Nanobody variants against a Mobiluncus mulieris toxin 50 domain

The surface covered by this nanobody was a patch of strands and adjoining loops on a bacterial toxin 50 domain-containing protein from Mobiluncus mulieris, with exposed hydrophobic side chains among polar and charged ones. All structures and binding effects described here were computed, not measured.

Target sequence: MSKPRSNLYDYDKKEPREVRGFTTAVHYGKQIKHMPGKKGYDPSKSPVTLDIVEIQRLIDRKAGTGKWCKPNKEVIDFRQIIGFFKDDSGIFALPTTRATIHYSKTGCHLVPAAPKE

Starting binder sequence: QVQLQESGGGLVQPGGSLRLSCAASGFPINKYIMGWVRQAPGEGREWVSAISGDGDSRYYADSVKGRFTIARDNVKNTLYLLMDSLKSDDTAVYYCARIGRDSRSYNDGKVYWGQGTQVTVSS

Structure prediction before any mutation:
């Protein structure tokens, strides 16, 4: 670590931060399963209606500020519609501002969560 | 033992109003997302309205917005659907539903349904 950080550090190209030891970098393959119009989209899953760049930006801003329901899952209210919550029967599709960040060693992804006030 | 019993359906003229009730037993309705679905003859079930378990967020399908109101009474453990400005397209069996929360692994995704109550809108 001998080089001056200000000369080599591009603050516009930041390393993804970590939350509880997990990277906040979006896992593309897992995320597209929730994204209508993507080749890997699974229509049985709750859809996220943002693009990958927007998803990464929201995670960068909000990861670590939410409520943890599992050691690797954090629920956040993003205060904007991020998609639709689908119940397990697939009958309901409720617009929601809330999503769970699913963390893993290789990245994270958003899954819409049940709406709350 | 989870049970849901709908009532209050009937025959009503277009433009009329009706209040459906859903008496719940075996669980407190304020701990779950509760909702209404309907099924017209020969069609699949379609969601109508939902209310959050921990707050007062209320959701409506586009086809009923401005006409239907979901409500609940936590003391009586009863869910309501207030239907105004009824149209023939609203004719269906209406079911009360307990919906699982997506953030809880305890809910194996099972949705509990009542027996349904018939609403018929006819001139």
């Amino acid at each position: 670590m001998s080089k001056p950080r200000s000369n080599l550090y591009d603050y516009d190209k930041k390393e993804p931060r970590e939350v509880r030891g997990f990277t906040t970098a979006v896992h593309y393959g897992k995320q597209i399963k929730h994204m209508p119009g993507k080749k890997g989209y699974d229509p049985s899953k709750s859809p996220v209606t943002l693009d990958i760049v927007e998803i990464q930006r929201l995670i960068d801003r909000k990861a670590g500020t939410g409520k943890w329901c599992k050691p690797n899952k954090e629920v956040i209210d993003f205060r904007q519609i991020i998609g639709f919550f689908k119940d397990d029967s697939g009958i309901f599709a409720l617009p929601t501002t809330r999503a769970t960040i699913h963390y893993s060693k290789t990245g994270c992804h958003l899954v819409p969560a049940a709406p709350k006030e | 033992q989870v049970q849901l019993q709908e009532s209050g359906g009937g025959l009503v003229q277009p433009g009329g109003s009706l209040r459906l009730s859903c008496a719940a037993s075996g669980f407190p309705i304020n701990k779950y997302i509760m909702g209404w679905v309907r099924q017209a003859p020969g069609e699949g079930r379609e969601w109508v309205s939902a209310i959050s378990g921990d707050g007062d967020s209320r959701y409506y399908a586009d086809s009923v917005k401005g006409r239907f109101t979901i409500a609940r009474d936590n003391v009586k453990n009863t869910l309501y659907l207030l239907m105004d400005s009824l149209k023939s397209d609203d004719t269906a069996v209406y079911y009360c539903a307990r919906i699982g929360r997506d953030s809880r692994s305890y809910n194996d995704g099972k949705v509990y349904w009542g027996q349904g109550t018939q609403v018929t809108v006819s001139s």

Numbering ran sequentially along each chain, without an antibody scheme. At the start, binder framework residues Val37, Arg45, Trp47 and Trp113 gathered around target Ile91. Binder Val37, Trp47, Ala50, Ala97 and Ile99 met target Phe92, while binder Tyr59 lay against target Leu94, Pro95 and Pro115. Every edit was made in the binder, and each trial was compared with the best design so far, called the reference.

Trial 1 made Tyr106→Pro in CDR3, where the tyrosine had no lasting contact with the target. The mutant was predicted to bind more avidly than the starting design, and it became the reference. Proline made no lasting contact either, so the gain may have come from its ring restricting the shape of the loop.

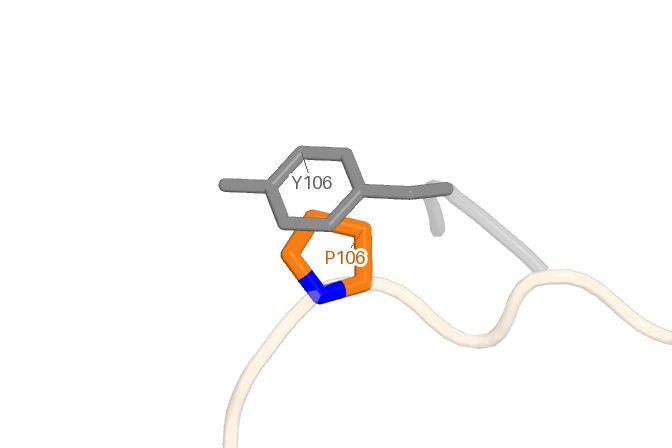
Tyr106→Pro is shown with the old side chain gray and the new one orange, while target residues, blue in close-ups, are too distant to appear. These views use one predicted model apiece and draw its polar contacts as dashes; the text counts only contacts that most of the models share.

Trial 2 combined Ile99→Tyr + Gly109→Asn in CDR3. Ile99 had rested on target Phe92, and Gly109 had grazed target Asp88. Introducing the pair lowered predicted affinity sharply, and it was dropped. The variant could not be placed reliably on the target. Crowding by tyrosine or the loss of glycine's flexibility could have been responsible.

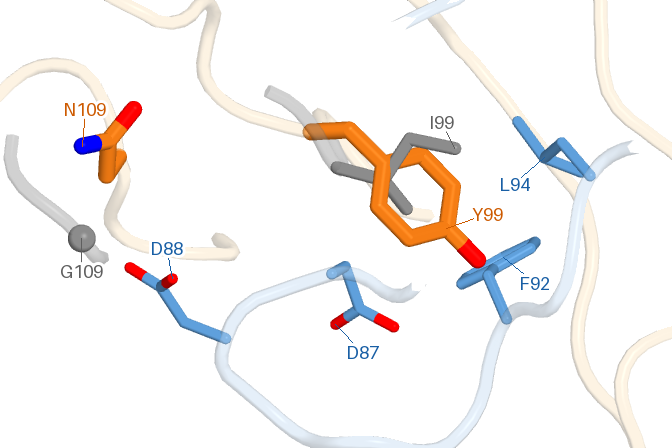
Ile99→Tyr + Gly109→Asn is laid onto the earlier design's pose beside target Asp87, Asp88, Phe92 and Leu94.

Trial 3 made Asp108→Arg at a CDR3 position without a stable target contact. The modelled interaction benefited greatly, and the edit was kept. Arginine lay against target Asp88 and formed a salt bridge with it, plausibly turning charge repulsion into attraction. Elsewhere, binder Pro106, Asn107 and Val111 gained contacts with target Cys69, Val111 and Phe92, respectively.

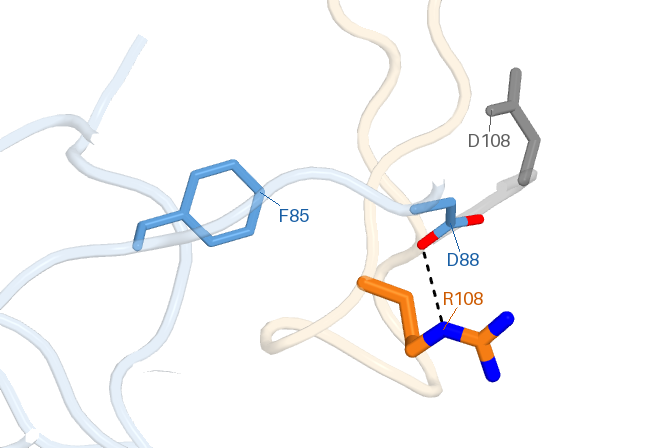
Asp108→Arg is shown near target Phe85 and Asp88, with the old binder laid onto the new pose.

Trial 4 made Ile33→Val in CDR1, where isoleucine had leaned on target Pro115 and Glu117. The mutant was expected to bind less avidly than the reference and was set aside. Valine only brushed target Leu94, Pro115 and Lys116, suggesting that it was too short to pack against the target's C-terminal tail.

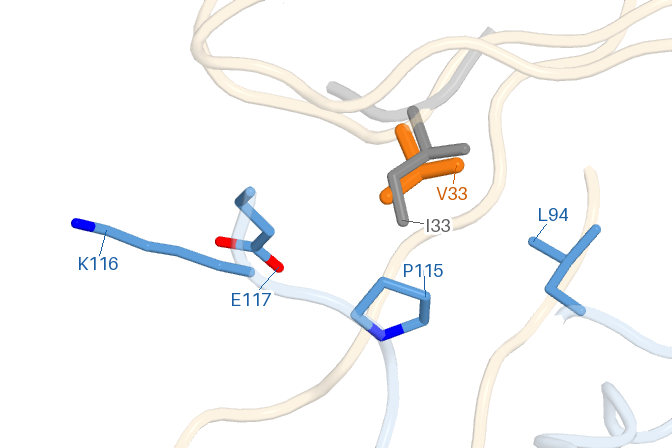
Ile33→Val is shown with target Leu94, Pro115, Lys116 and Glu117.

Trial 5 made Ser105→Asn in CDR3, where serine had scarcely reached target Lys70. Introducing it left predicted affinity about the same, and the reference stood. Asparagine's contact with that lysine was equally faint. Binder Pro106 and Asn107 picked up contacts with target Thr100, including a hydrogen bond from Asn107, to no evident advantage.

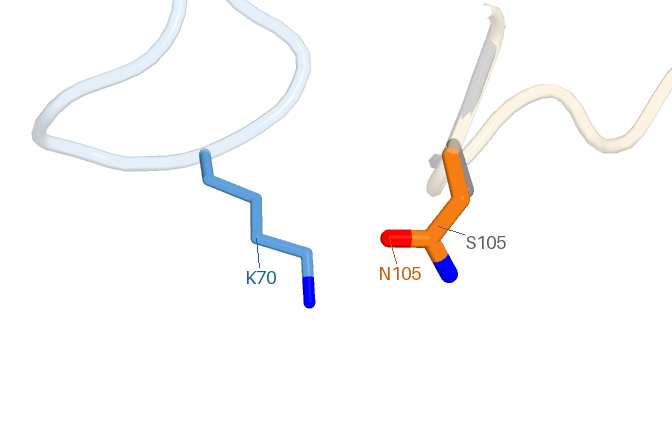
Ser105→Asn is shown beside target Lys70.

Trial 6 combined Ser105→Asn + Asn107→Asp. Ser105 had grazed target Lys70, and Asn107 had rested on target Val111. The computed interaction benefited, and both edits were carried forward. Asn105 hydrogen-bonded to target Lys70, while Asp107 hydrogen-bonded to target Thr100 and His102 and nestled against target Thr100, Val111 and Ala113. Since Ser105→Asn alone had been neutral, the gain probably depended on aspartate, a strong hydrogen-bond acceptor, perhaps acting together with Asn105.

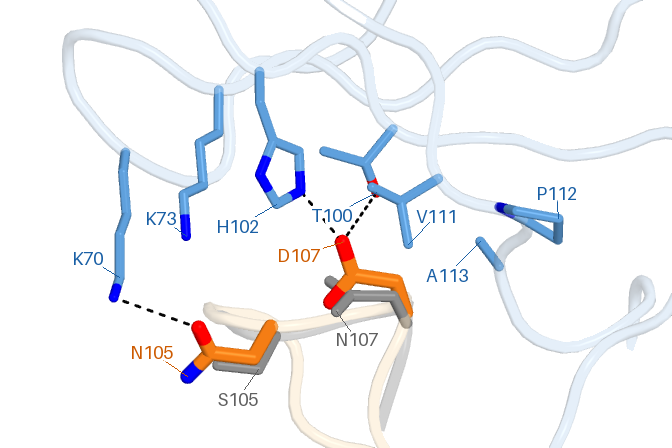
Ser105→Asn + Asn107→Asp is shown with target residues including Lys70, Thr100, His102, Val111 and Ala113.

Trial 7 combined Tyr32→Trp + Ile33→Val in CDR1. Tyr32 had made no persistent contact, whereas Ile33 had sat on target Pro115. The mutant was predicted to bind less avidly than the reference and was dropped. Trp32 only skimmed target Glu117, Val33 only skimmed target Leu94 and Pro115, and binder Ile99 and Asp107 lost packing with target Phe85 and Thr100, respectively. Tryptophan apparently did not make up for the shorter residue at 33.

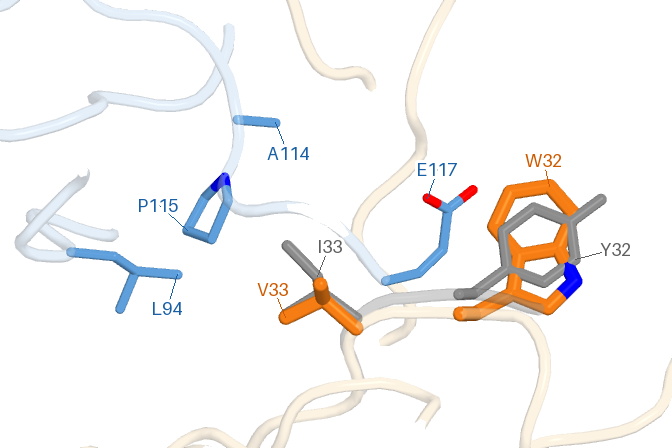
Tyr32→Trp + Ile33→Val is shown with target Leu94, Ala114, Pro115 and Glu117.

Trial 8 made Asp107→Gly, replacing the side chain that hydrogen-bonded to target Thr100 and His102. Introducing glycine lowered predicted affinity greatly, so aspartate stayed. Both bonds vanished, leaving glancing contacts with target Phe85, Lys86, Pro112 and Ala113. The loop had probably lost an anchor and become more flexible as well.

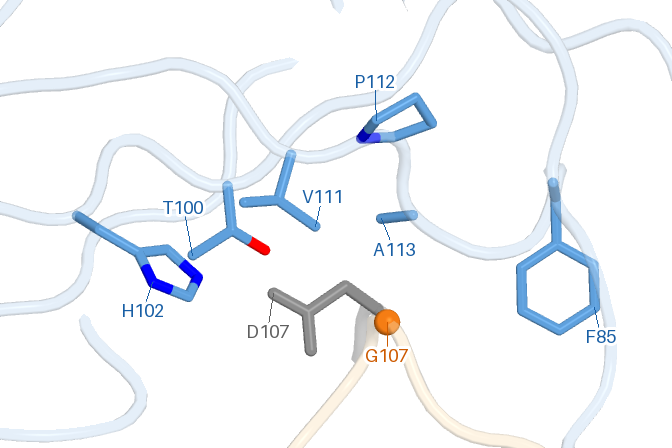
Asp107→Gly is shown with target Phe85, Thr100, His102, Val111, Pro112 and Ala113.

Trial 9 combined Arg101→Tyr + Lys110→Asn in CDR3, where the old residues had lightly touched target Glu117 and Asp88, respectively. The modelled interaction was essentially unaffected, and neither edit was kept. Tyr101 hydrogen-bonded to target Arg98 and lay on target Ala114, while Asn110 still grazed target Asp88. The new contacts may have been offset by removing positive charges near acidic residues.

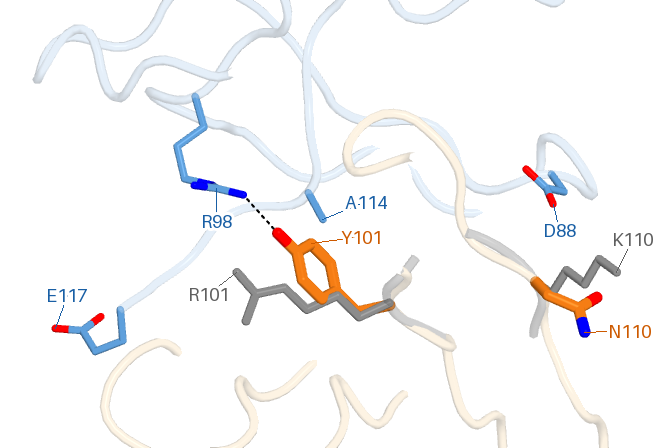
Arg101→Tyr + Lys110→Asn is shown with target Asp88, Arg98, Ala114 and Glu117.

Trial 10 made Gly35→Ile in CDR1, where glycine had just reached target Phe92. The mutant was expected to bind far less avidly than the reference and was discarded. No dependable binding arrangement emerged. A likely explanation was that isoleucine filled space needed by the target's aromatic ring.

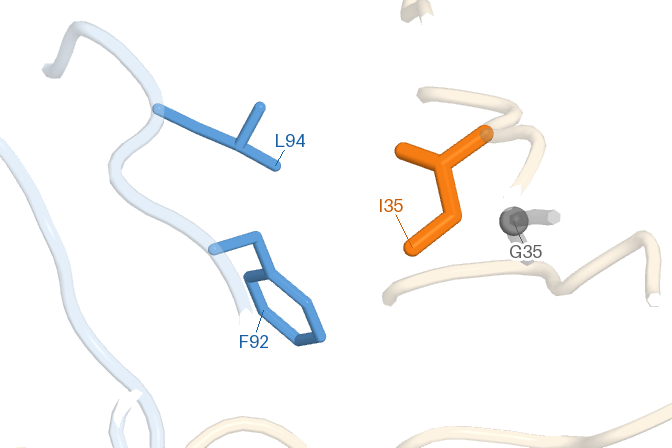
Gly35→Ile is shown beside target Phe92 and Leu94.

Trial 11 made Pro106→Arg. By then, proline lay against target Cys69 and Val75 and shared a backbone hydrogen bond with target Ala114. Introducing arginine cut predicted affinity steeply, so proline stayed. Arg106 held no stable contact, binder Ile99 lost target Phe85, and binder Asp107 lost packing with target Thr100 and Ala113. A long, charged side chain probably suited neither this nonpolar patch nor the loop's shape.

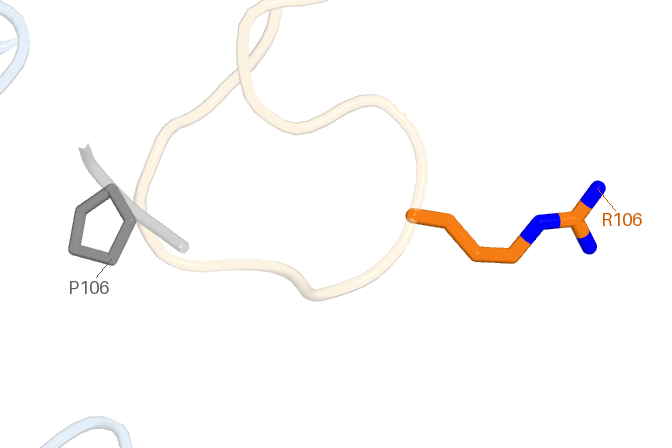
Pro106→Arg is shown with the old binder laid onto the new pose and no target residue near enough to draw.

Trial 12 combined Asp54→His + Pro106→Tyr. Asp54, in CDR2, had met target Glu117 through packing and a backbone hydrogen bond, and Pro106 had engaged target Cys69, Val75 and Ala114. The computed interaction suffered badly, and the pair was dropped. His54 retained only the backbone bond. Tyr106 kept proline's contacts and added a hydrogen bond to target Lys67, but binder Ile99, Asn105 and Asp107 each lost a contact. A distorted CDR3 was plausible, although the two edits were not separated.

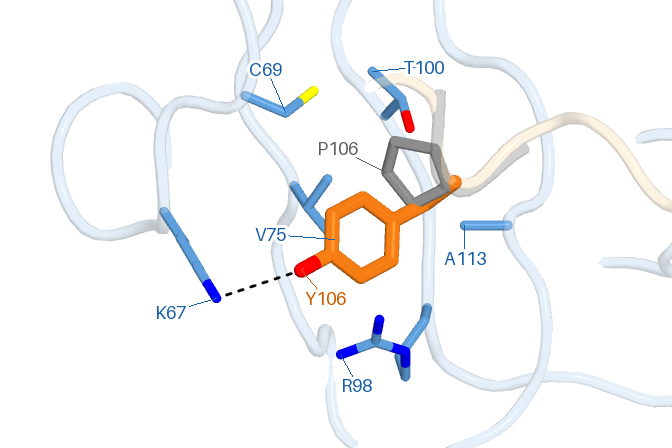
Pro106→Tyr is shown with target Lys67, Cys69, Val75, Arg98, Thr100 and Ala113.

Trial 13 made Val111→Trp in the binder's CDR3, where valine had rested on target Asp87 and Phe92. The mutant was predicted to bind much less avidly than the reference and was not kept. Tryptophan touched the same residues, but binder Ile99 lost its hold on target Phe92, suggesting that the large ring disturbed the neighbouring packing.

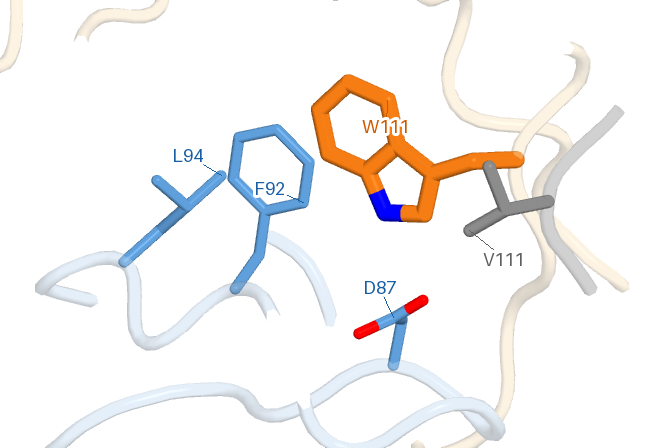
Binder Val111→Trp is shown with target Asp87, Phe92 and Leu94.

Trial 14 made Ser103→Ile in CDR3, where serine had brushed target Cys69. Introducing isoleucine kept predicted affinity roughly level, and the reference stood. The new side chain also only brushed that cysteine, as might be expected at the rim of an interface. Binder Ile33 gained contact with target Glu117, while binder Asp107 lost its hydrogen bond to target Thr100.

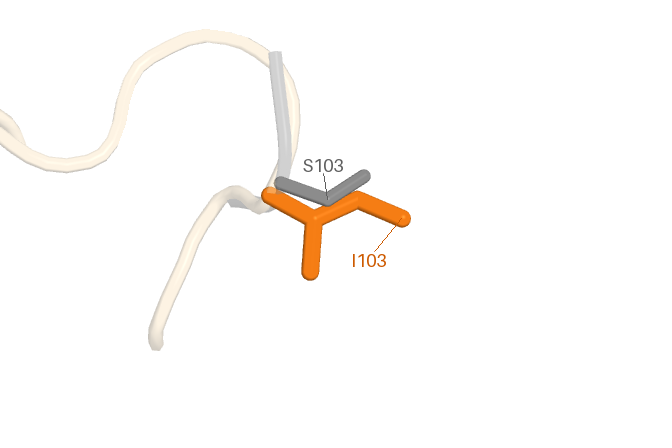
Ser103→Ile is shown with no target residue near enough to draw.

Trial 15 made Ile99→Ala, where isoleucine had packed against target Phe85 and Phe92. The modelled interaction suffered heavily, and isoleucine was retained. Alanine reached only target Phe92, and binder Val111 lost contact with that ring. The small side chain probably left a gap in the hydrophobic cluster.

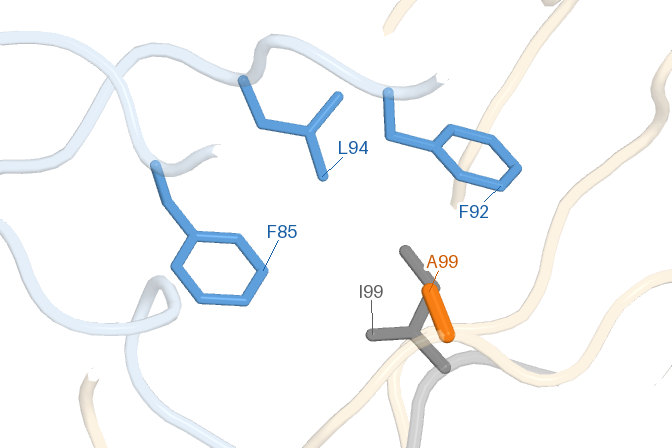
Ile99→Ala is shown with target Phe85, Phe92 and Leu94.

Trial 16 combined Asp54→Glu + Asp107→Asn. Asp54 had bonded to the backbone of target Glu117, and Asp107 to target Thr100 and His102. The mutant was expected to bind less avidly than the reference and was set aside. Glu54 merely grazed target Glu117. Asn107 kept the bond to target Thr100 and added bonds to the backbone of target Val111 and Pro112, but lost target His102. Either edit could have caused the decline, though a preference for aspartate at 107 agreed with trial 6.

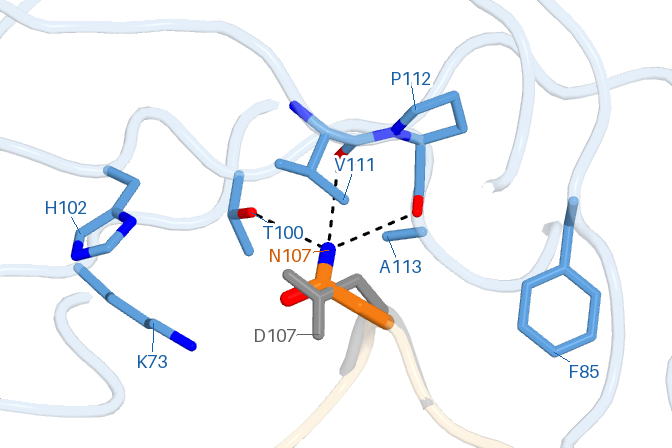
Asp107→Asn is shown with target residues including Thr100, His102, Val111 and Pro112.

Trial 17 made Pro106→Val at the position that engaged target Cys69, Val75 and Ala114. Introducing valine lowered predicted affinity sharply, and it was dropped. Valine lay on target Cys69 and Thr100 without the backbone bond. Binder Ile99 lost target Phe85, and binder Asn105 and Asp107 lost their hydrogen bonds to target Lys70 and Thr100, respectively. Because valine is also small and nonpolar, proline's advantage probably lay in its constrained backbone.

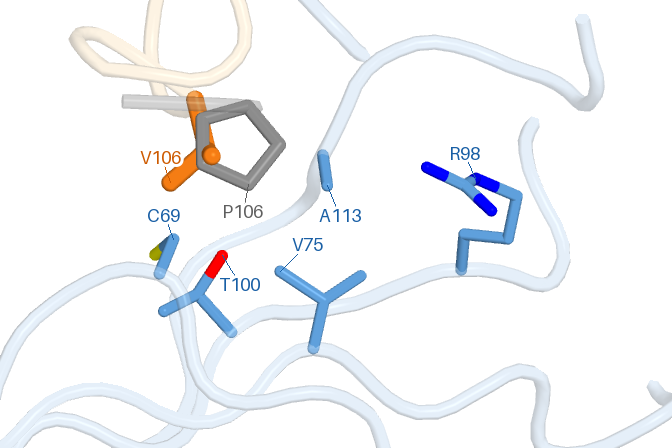
Pro106→Val is shown with target Cys69, Val75, Arg98, Thr100 and Ala113.

The best design overall was that of trial 6, carrying Ser105→Asn + Tyr106→Pro + Asn107→Asp + Asp108→Arg. It was predicted to bind far better than the start, and its interface was modelled with confidence.

Best binder sequence: QVQLQESGGGLVQPGGSLRLSCAASGFPINKYIMGWVRQAPGEGREWVSAISGDGDSRYYADSVKGRFTIARDNVKNTLYLLMDSLKSDDTAVYYCARIGRDSRNPDRGKVYWGQGTQVTVSS

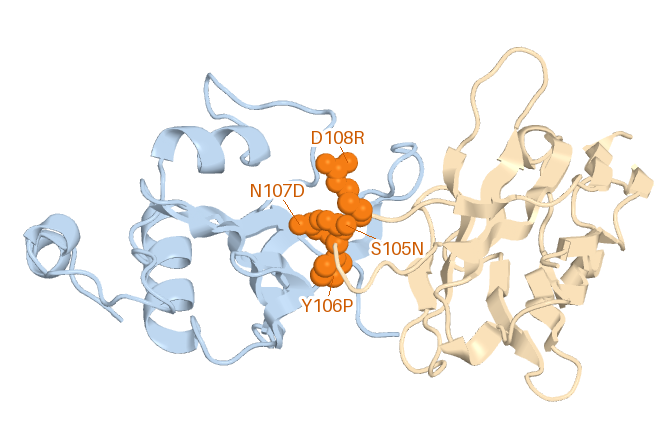
The whole complex is shown with the target pale blue, the binder pale orange and the side chains that differ from the start as orange spheres.

The predictions favored a binder that enclosed target Ile91 and Phe92 with its framework and closely fitted nonpolar residues: isoleucine at 99, valine at 111 and a space-saving glycine at 35. In CDR3 they favored a rigid proline at 106, an aspartate at 107 facing target Thr100 and His102, and a positively charged arginine at 108 beside target Asp88, although the best design's model showed packing there without the salt bridge. Along the target's tail, they preferred isoleucine to valine at binder position 33, while the case for binder Asp54 rested only on paired edits. Binder positions 101, 103, 105 and 110 tolerated the changes tried. The predictions argued against adding bulk around target Phe92, shortening binder residues 33, 99 or 107, placing an acid at 108, and replacing the proline at 106.